A glutamate on a surface loop stands out at this site, with a loop and neighbouring helices of the starting binder converging on it. The target is a class II aldolase/adducin N-terminal domain-containing protein from Pseudomonadota, and the design is an 87-residue minibinder. None of these binders has been made or assayed; structures and binding effects alike are computed.

Target sequence: MTTNIDICRTELVLANRILARAGVLDAFGHVSVRHPDRPDNFLLSKSKAPELVSDADILEYDSEAVPLDGVGVPQYSERFIHSEMYRARPDVMAICHHHSPSVLPFCVAGVSIVPVYQHGALIGRHVPMWDSRDEFGDTNLLVTNGKQGASLARALGSASMVLMRHHGATVVGTGLRELVFRSVSACKNAEFQYRAMAIGTVTGLTDGEIELAAKVPPAAIDRAWDLWVGEA

Starting binder: MSDEDRREVYRELADFLQERGMSERQYRVLRDAARGDDVDEEELRRLLRRAQAFLRAEARADDYDPEGARRAEELLQRLERVLREDE

Modelled complex:
Amino acid sequence: MTTNIDICRTELVLANRILARAGVLDAFGHVSVRHPDRPDNFLLSKSKAPELVSDADILEYDSEAVPLDGVGVPQYSERFIHSEMYRARPDVMAICHHHSPSVLPFCVAGVSIVPVYQHGALIGRHVPMWDSRDEFGDTNLLVTNGKQGASLARALGSASMVLMRHHGATVVGTGLRELVFRSVSACKNAEFQYRAMAIGTVTGLTDGEIELAAKVPPAAIDRAWDLWVGEA
Amino acid sequence: MSDEDRREVYRELADFLQERGMSERQYRVLRDAARGDDVDEEELRRLLRRAQAFLRAEARADDYDPEGARRAEELLQRLERVLREDE
Repeated sequence: MTTNIDICRTELVLANRILARAGVLDAFGHVSVRHPDRPDNFLLSKSKAPELVSDADILEYDSEAVPLDGVGVPQYSERFIHSEMYRARPDVMAICHHHSPSVLPFCVAGVSIVPVYQHGALIGRHVPMWDSRDEFGDTNLLVTNGKQGASLARALGSASMVLMRHHGATVVGTGLRELVFRSVSACKNAEFQYRAMAIGTVTGLTDGEIELAAKVPPAAIDRAWDLWVGEA
Repeated sequence: MSDEDRREVYRELADFLQERGMSERQYRVLRDAARGDDVDEEELRRLLRRAQAFLRAEARADDYDPEGARRAEELLQRLERVLREDE
């Protein structure tokens, strides 16, 4: 009998592969899902390139990123991004942290990402920028403990995406399929915004357009998912 | 291991967990035990085993914080001695 946890593990493996194939993730970055039956816990692979992740690599962590298993296997040092966002946001069911080449220039230049096309509405009107210097001074830019993770989670607030100064971005979702769809759409939005800046003055969607366009039906998300699973 | 050695392990463990942003309840229990205060012994054992799992993960975190990993490994070895002696 297939259980909720079996489905989550299967979809987490697929999410890793889809996001890697889409160029959202590379050898670095990671994606996680909240445990479907133990809402204080989450699933995240051992430290491994996302495209290479299999079911056997998936670990379970509690709300403070303490593994329930994983003796002797390498761990992501930035697992606290996930644990602290899950703690701060009970509505978040999946998280992706990445260094996408489409988004990273905005983190470097300090330029806001705004929704510029229909599916970009999924990132919301405001995408905050987290600057680790505000609370921690000069660092190696990583989020390697609960204090740094909590600071990042506060910067995310109620948003669906946060940029991390000179580092990357983190995207949250209400499930793995929506998270993957939002992450891919956000990267396309950033690429469109960047390219449009070379042509002329960029304007974003209005607040009303964002509200209406962000209502992507589950069937559309599933249609994209089915395509990407076939390509994975 | 002497009682003072054991209390020093608890103290250092509490400091490490606090630095890593763990919940206050966890490192407070360790600090209480380090001072010799009465603590729930079953809760202390559960917290020590949870700390063991955490230290194992920190020691195996991908190499972005080698000093943190080294500290975790050193503290882990001392904690495992405490856990063996409690058996």

That glutamate, target Glu64, meets binder Met22, Ser23 and Gln26. From binder helix 3, Arg50 forms salt bridges with target Asp62 and Glu64, Phe54 rests against target Val66 and Phe80, and Glu58 pairs with target Arg79. The end of that helix and the following loop run alongside target residues 71 to 77.

## Variant 1: positions 19, 22 and 57

The p.Glu19Asp, p.Met22Tyr, p.Ala57Tyr variant is predicted to bind the target far worse than the starting design. Originally, binder Glu19 grazes target Asn145 and Lys147, Met22 leans on target Glu64, and Ala57 nestles against target Pro67 and Gln75. The variant cannot be placed reliably. Tyrosine may overfill the space at 57, though the edits are not separated. The starting design remains the current lead.

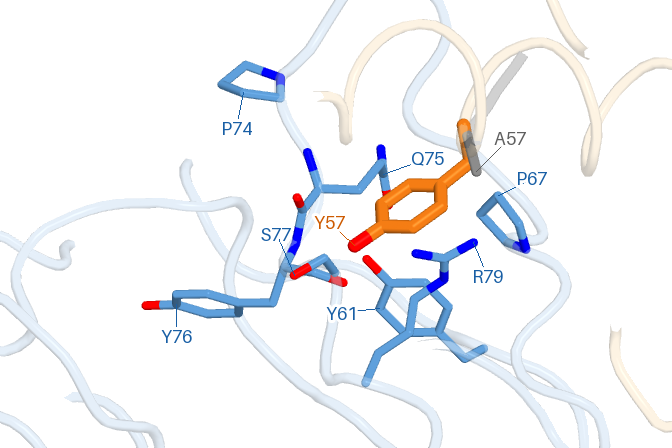
Binder p.Ala57Tyr, overlaid on the earlier pose near target Pro67, Gln75 and Arg79, with the old side chain gray, the new one orange and target residues blue. Each close-up shows one of several predicted models, with close polar atoms joined by dashes; the text goes by what most predictions agree on, which may be fewer bonds.

## Variant 2: position 63

Once p.Asp63Ser is introduced, the predicted interaction with the target strengthens. In the binder loop after helix 3, Asp63 has no consistent partner, and serine only brushes target Ser77. That contact explains little; shedding a charge or changing the loop's preferred shape may matter more. This variant becomes the current lead.

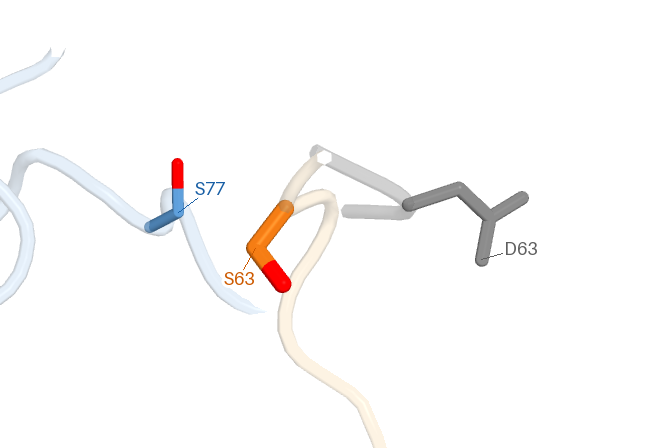
Binder p.Asp63Ser beside target Ser77.

## Variant 3: position 22

If you make p.Met22Leu, computed binding stays about where it is. This binder loop position trades methionine's contact with target Glu64 for lighter contact with Glu64 and Val66, while binder Arg60 picks up target Val73. Leucine, similarly sized and nonpolar, seems an adequate substitute. The edit is not kept.

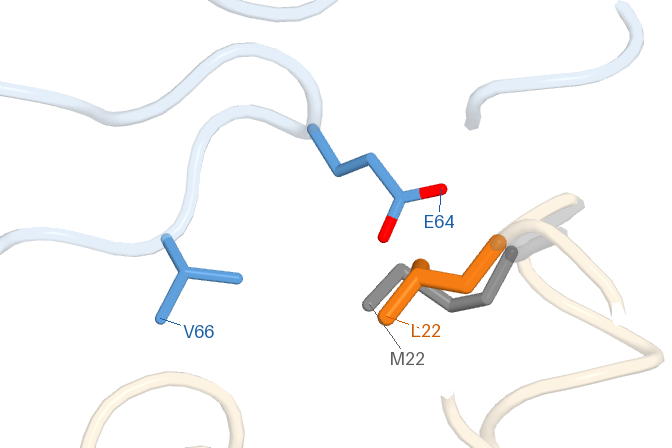
Binder p.Met22Leu near target Glu64 and Val66.

## Variant 4: positions 53, 56 and 60

Swapping in p.Ala53Gly, p.Arg56Met and p.Arg60Lys is expected to leave a far weaker binder. These helix 3 positions keep their contacts, and Lys60 adds target Val73, although binder Arg20 leaves target Asn145. Such small shifts do not explain the drop. Glycine may destabilize the helix, but its effect is not isolated. The current lead stands.

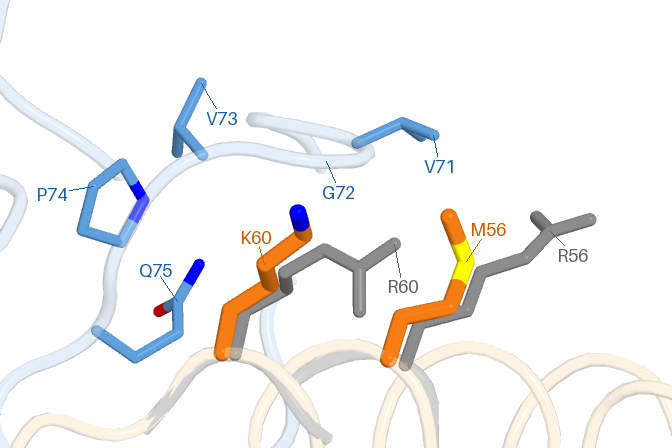
Binder p.Arg60Lys and p.Arg56Met along target Val71 to Gln75.

## Variant 5: position 57

With p.Ala57Glu, predicted target binding is greatly diminished. The alanine's methyl group fits against target Pro67 and Gln75, whereas the glutamate version has no dependable bound arrangement. This lone edit suggests that binder helix 3 lies too close to the target here for a longer, charged side chain. Alanine stays.

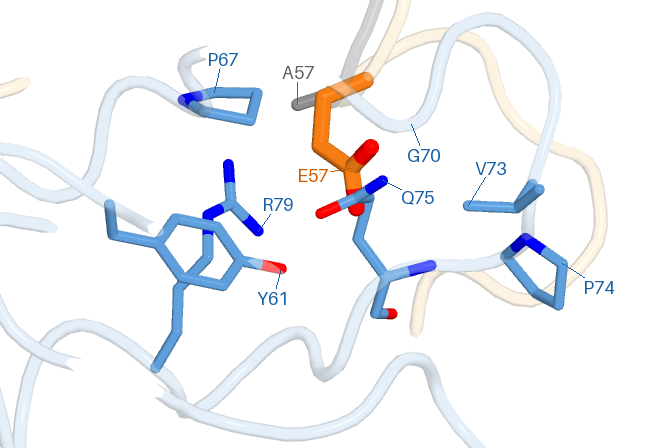
Binder p.Ala57Glu, overlaid on the earlier pose among target Tyr61, Pro67, Gln75 and Arg79.

## Variant 6: positions 53 and 57

The p.Ala53Tyr, p.Ala57Tyr variant is modelled as binding far worse. In the current lead, binder Ala53 skims target Val66 and Pro67, a helical turn from Ala57. With both enlarged, the binder's placement becomes uncertain. Crowding at 57 would also fit variants 1 and 5, so tyrosine at 53 cannot be judged separately. Neither edit is kept.

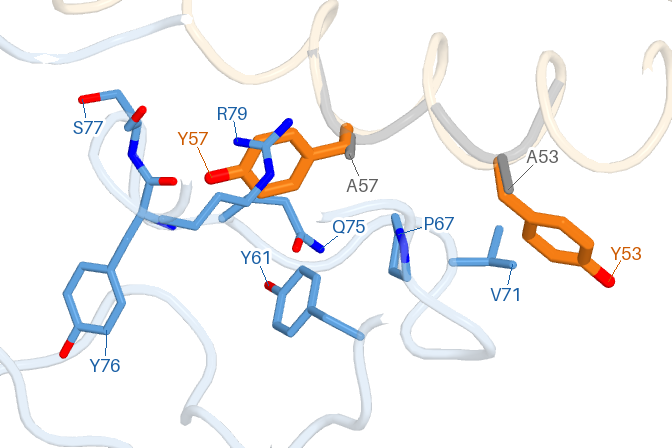
Binder p.Ala57Tyr and p.Ala53Tyr, overlaid on the earlier pose near target Pro67, Val71 and Gln75.

## Variant 7: positions 22, 53 and 60

Once p.Met22Leu, p.Ala53Arg and p.Arg60Tyr are introduced, the computed interaction persists essentially unaltered. Binder Arg53 reaches along target residues 67 to 70, hydrogen bonding to the backbone of Pro67 and Leu68. Leu22 still meets target Glu64, and Tyr60 preserves the backbone bond to target Gln75. A gain at 53 could be offset at 60, or the added contacts may be worth little. The current lead is unchanged.

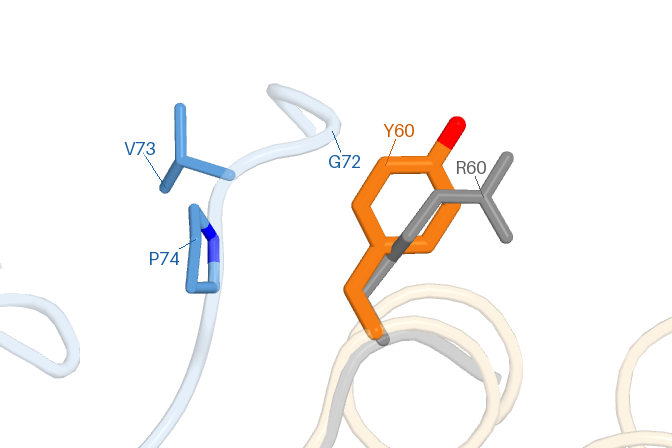
Binder p.Arg60Tyr against target Gly72, Val73 and Pro74.

## Variant 8: positions 53 and 56

If you make p.Ala53Arg and p.Arg56Ser, predicted binding goes up. Binder Arg53 outreaches alanine, lying against target Pro67 and Leu68 and hydrogen bonding to the Pro67 backbone. Ser56 retains contact with target Val71 and adds a bond to the backbone of target Gly72. Elsewhere, binder Arg60 gains target Val73 and binder Arg20 loses target Asn145. Satisfying the target loop's exposed backbone plausibly helps, though neither edit earns the credit alone. Both enter the current lead.

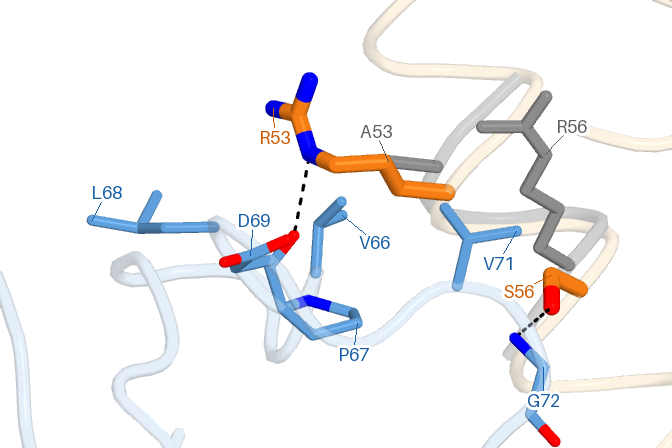
Binder p.Ala53Arg and p.Arg56Ser with target Pro67, Leu68, Val71 and Gly72.

## Variant 9: position 52

Swapping in p.Gln52Glu leaves a binder predicted to be about equally good. Neither side chain at this helix 3 position engages the target consistently, which probably explains why the added charge matters so little. Gln52 stays.

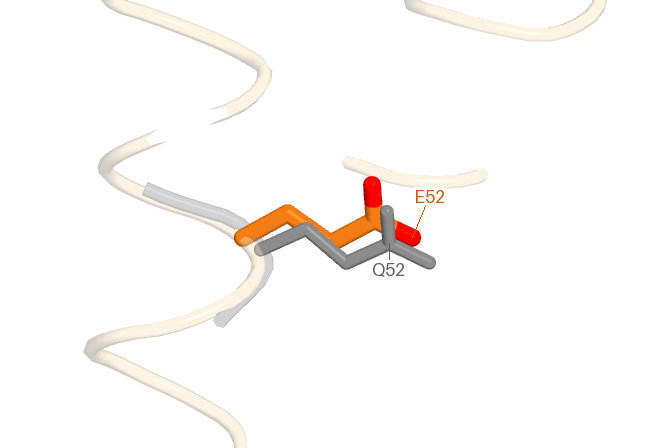
Binder p.Gln52Glu, with no target residue near enough to draw.

## Variant 10: position 53

With p.Arg53Gln, modelled target binding is roughly preserved. Glutamine lies along target Pro67, Leu68 and Asp69, replacing arginine's hydrogen bond to the Pro67 backbone with bonds to the backbone of target Gly70 and Val71. Binder Gln52 also reaches target Val71. Reach and hydrogen bonding thus appear more relevant at 53 than charge. The current lead keeps arginine.

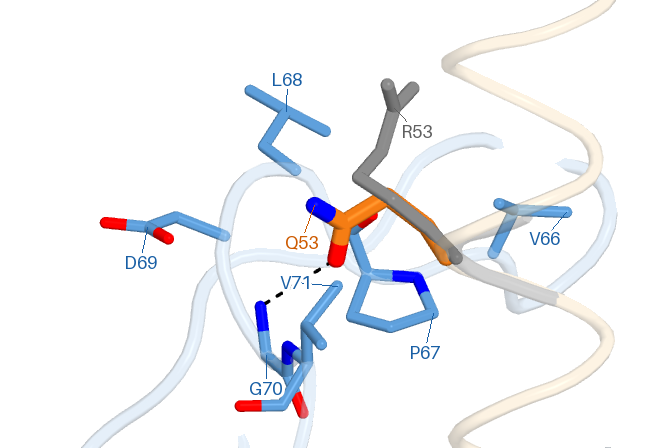
Binder p.Arg53Gln along target Val66 to Val71.

## Variant 11: position 50

The p.Arg50Asn variant is predicted to bind the target worse. Asparagine maintains this helix 3 position's contact with target Val66 but loses the salt bridges to target Asp62 and Glu64. A short, neutral amide apparently cannot replace a long, positive side chain facing that acidic patch. Arg50 is retained.

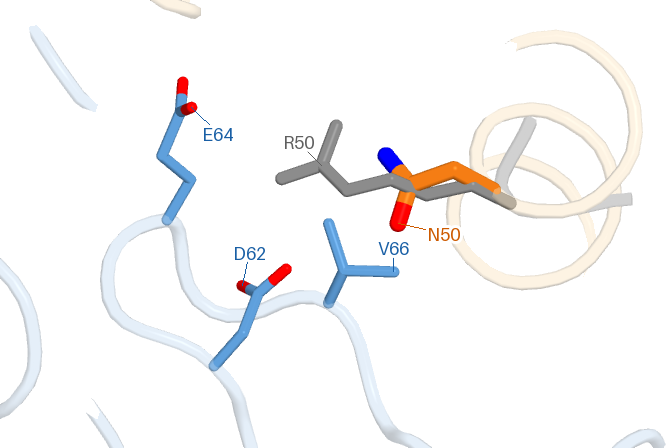
Binder p.Arg50Asn facing target Asp62, Glu64 and Val66.

## Variant 12: positions 22 and 60

Once p.Met22Trp and p.Arg60Met are introduced, the modelled interaction weakens sharply. Binder Met22 rests on target Glu64 and Val66 in the current lead, whereas tryptophan only grazes Val66. Target Glu64 loses its bond to the backbone of binder Ser23, though it gains one from binder Gln26. Met60 adds contact with target Pro74 but lacks the hydrogen bond that Arg60 now makes to the target's Gly72 backbone. Either loop crowding or that missing bond could contribute. Both edits are dropped.

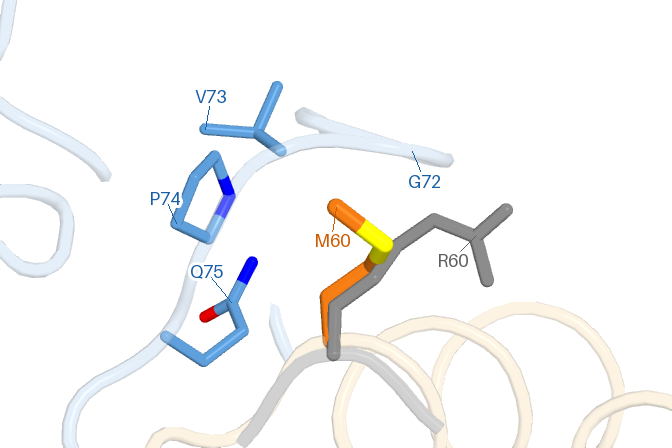
Binder p.Arg60Met beside target Gly72 to Gln75.

## Variant 13: positions 60 and 80

If you make p.Arg60Phe and p.Glu80Gln, expected binding goes down. Binder Phe60 keeps the backbone pairing with target Gln75, but gives up the hydrogen bond to target Gly72 and contact with target Val73. Position 80, in binder helix 4, has no lasting target contact in either form, making 60 the likelier cause. The current lead holds.

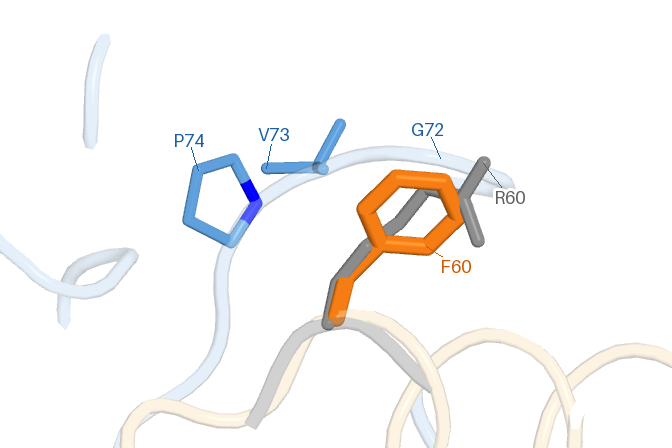
Binder p.Arg60Phe near target Gly72, Val73 and Pro74.

## Variant 14: positions 4, 22 and 26

Swapping in p.Glu4Pro, p.Met22Leu and p.Gln26Ser yields a binder predicted to be stronger. In binder helix 2, Gln26 only skims target Glu64 in the current lead, while Ser26 hydrogen bonds to it. Leu22 stays against target Glu64 but loses methionine's close contact with target Val66. Pro4 has no regular target partner, though proline can suit the beginning of a helix. Since Leu22 alone makes little difference in variant 3, serine is a plausible but unproven contributor. All three edits join the current lead.

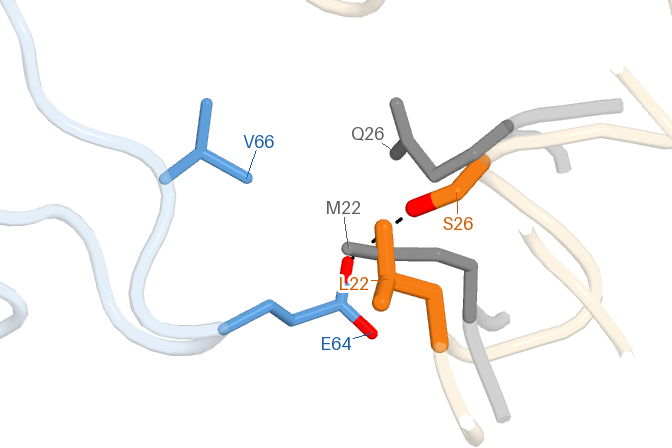
Binder p.Met22Leu and p.Gln26Ser with target Glu64 and Val66.

## Variant 15: position 22

With p.Leu22Ala, computed target binding is diminished. Leucine extends from the binder loop to lie against target Glu64, which alanine scarcely reaches. The position seems to need enough nonpolar bulk to cover part of that glutamate. Leu22 stays.

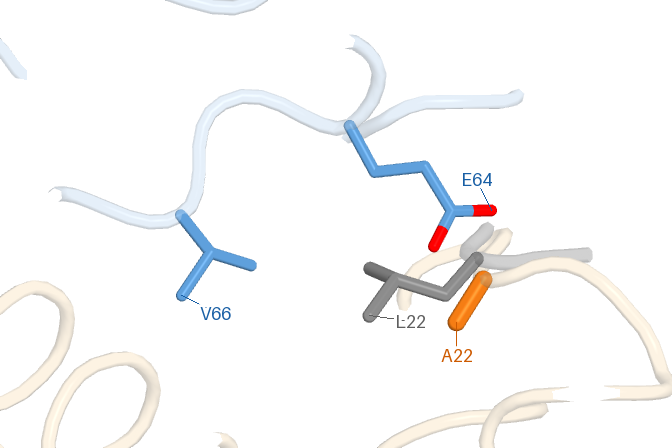
Binder p.Leu22Ala near target Glu64 and Val66.

## Variant 16: positions 27 and 60

The p.Tyr27Phe, p.Arg60Phe variant is expected to bind worse. Position 27, in binder helix 2, makes no sustained target contact either way. Phe60 again forfeits the bond to the target's Gly72 backbone and the contact with target Val73. The same loss with a different companion edit strengthens the case against phenylalanine here. Neither edit is carried forward.

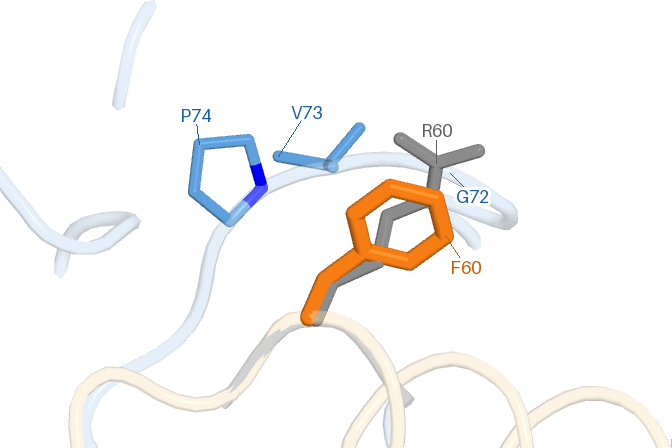
Binder p.Arg60Phe alongside target Gly72 to Pro74.

## Variant 17: position 61

Once p.Ala61Tyr is introduced, the predicted interaction weakens. Binder Ala61 sits against target Ser77, while tyrosine finds no stable partner. Binder Arg60 also loses target Val73 and its backbone bond to target Gln75, and binder Asp62 loses its bond to target Ser47. The large ring probably displaces this stretch of the binder. Alanine is kept.

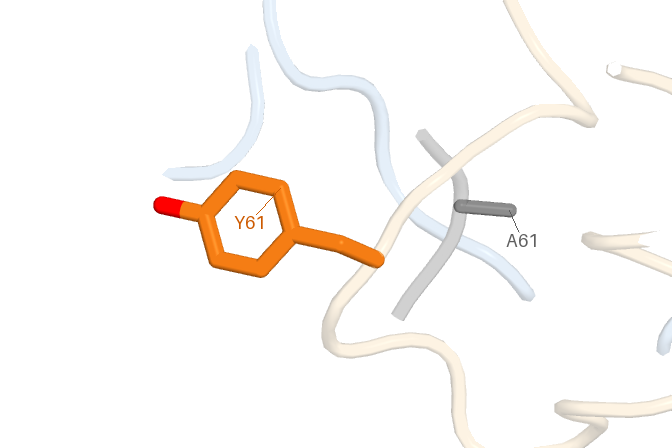
Binder p.Ala61Tyr, with the old binder overlaid on the new pose and no target residue close enough to draw.

## The resulting design

Variant 14 is the overall best, carrying p.Glu4Pro, p.Met22Leu, p.Gln26Ser, p.Ala53Arg, p.Arg56Ser and p.Asp63Ser. It is predicted to bind far better than the starting design, and its interface is modelled with confidence.

Final binder: MSDPDRREVYRELADFLQERGLSERSYRVLRDAARGDDVDEEELRRLLRRAQRFLSAEARADSYDPEGARRAEELLQRLERVLREDE

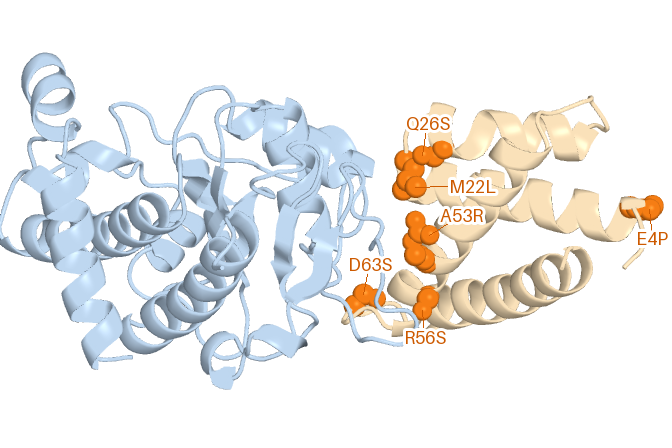
The whole final complex, with the target pale blue, the binder pale orange and side chains that differ from the start as orange spheres.

## What this target wants

Around target Asp62 and Glu64, the predictions favor arginine at binder position 50 for salt bridges and a medium-sized nonpolar residue, leucine or methionine, at 22. Serine at 26 supplies a hydrogen bond there, although its benefit appears only in combination.

Along target Pro67 to Gly72, they favor side chains that hydrogen bond to backbone: arginine or glutamine at binder 53, serine at 56 and arginine at 60. Alanine suits the close approaches at 57 and 61, and serine is preferred over aspartate at 63. Binder Arg20, Ser23, Phe54, Glu58, Asp62 and Tyr64 also carry the interface, but their alternatives are unexplored.

The predictions argue against bulk or negative charge at binder 57, a large ring at 61, alanine at 22 and loss of the salt bridges at 50. Glycine at 53, aromatic residues at 22, and phenylalanine, methionine or lysine at 60 also warrant caution, though that evidence comes only from combined edits.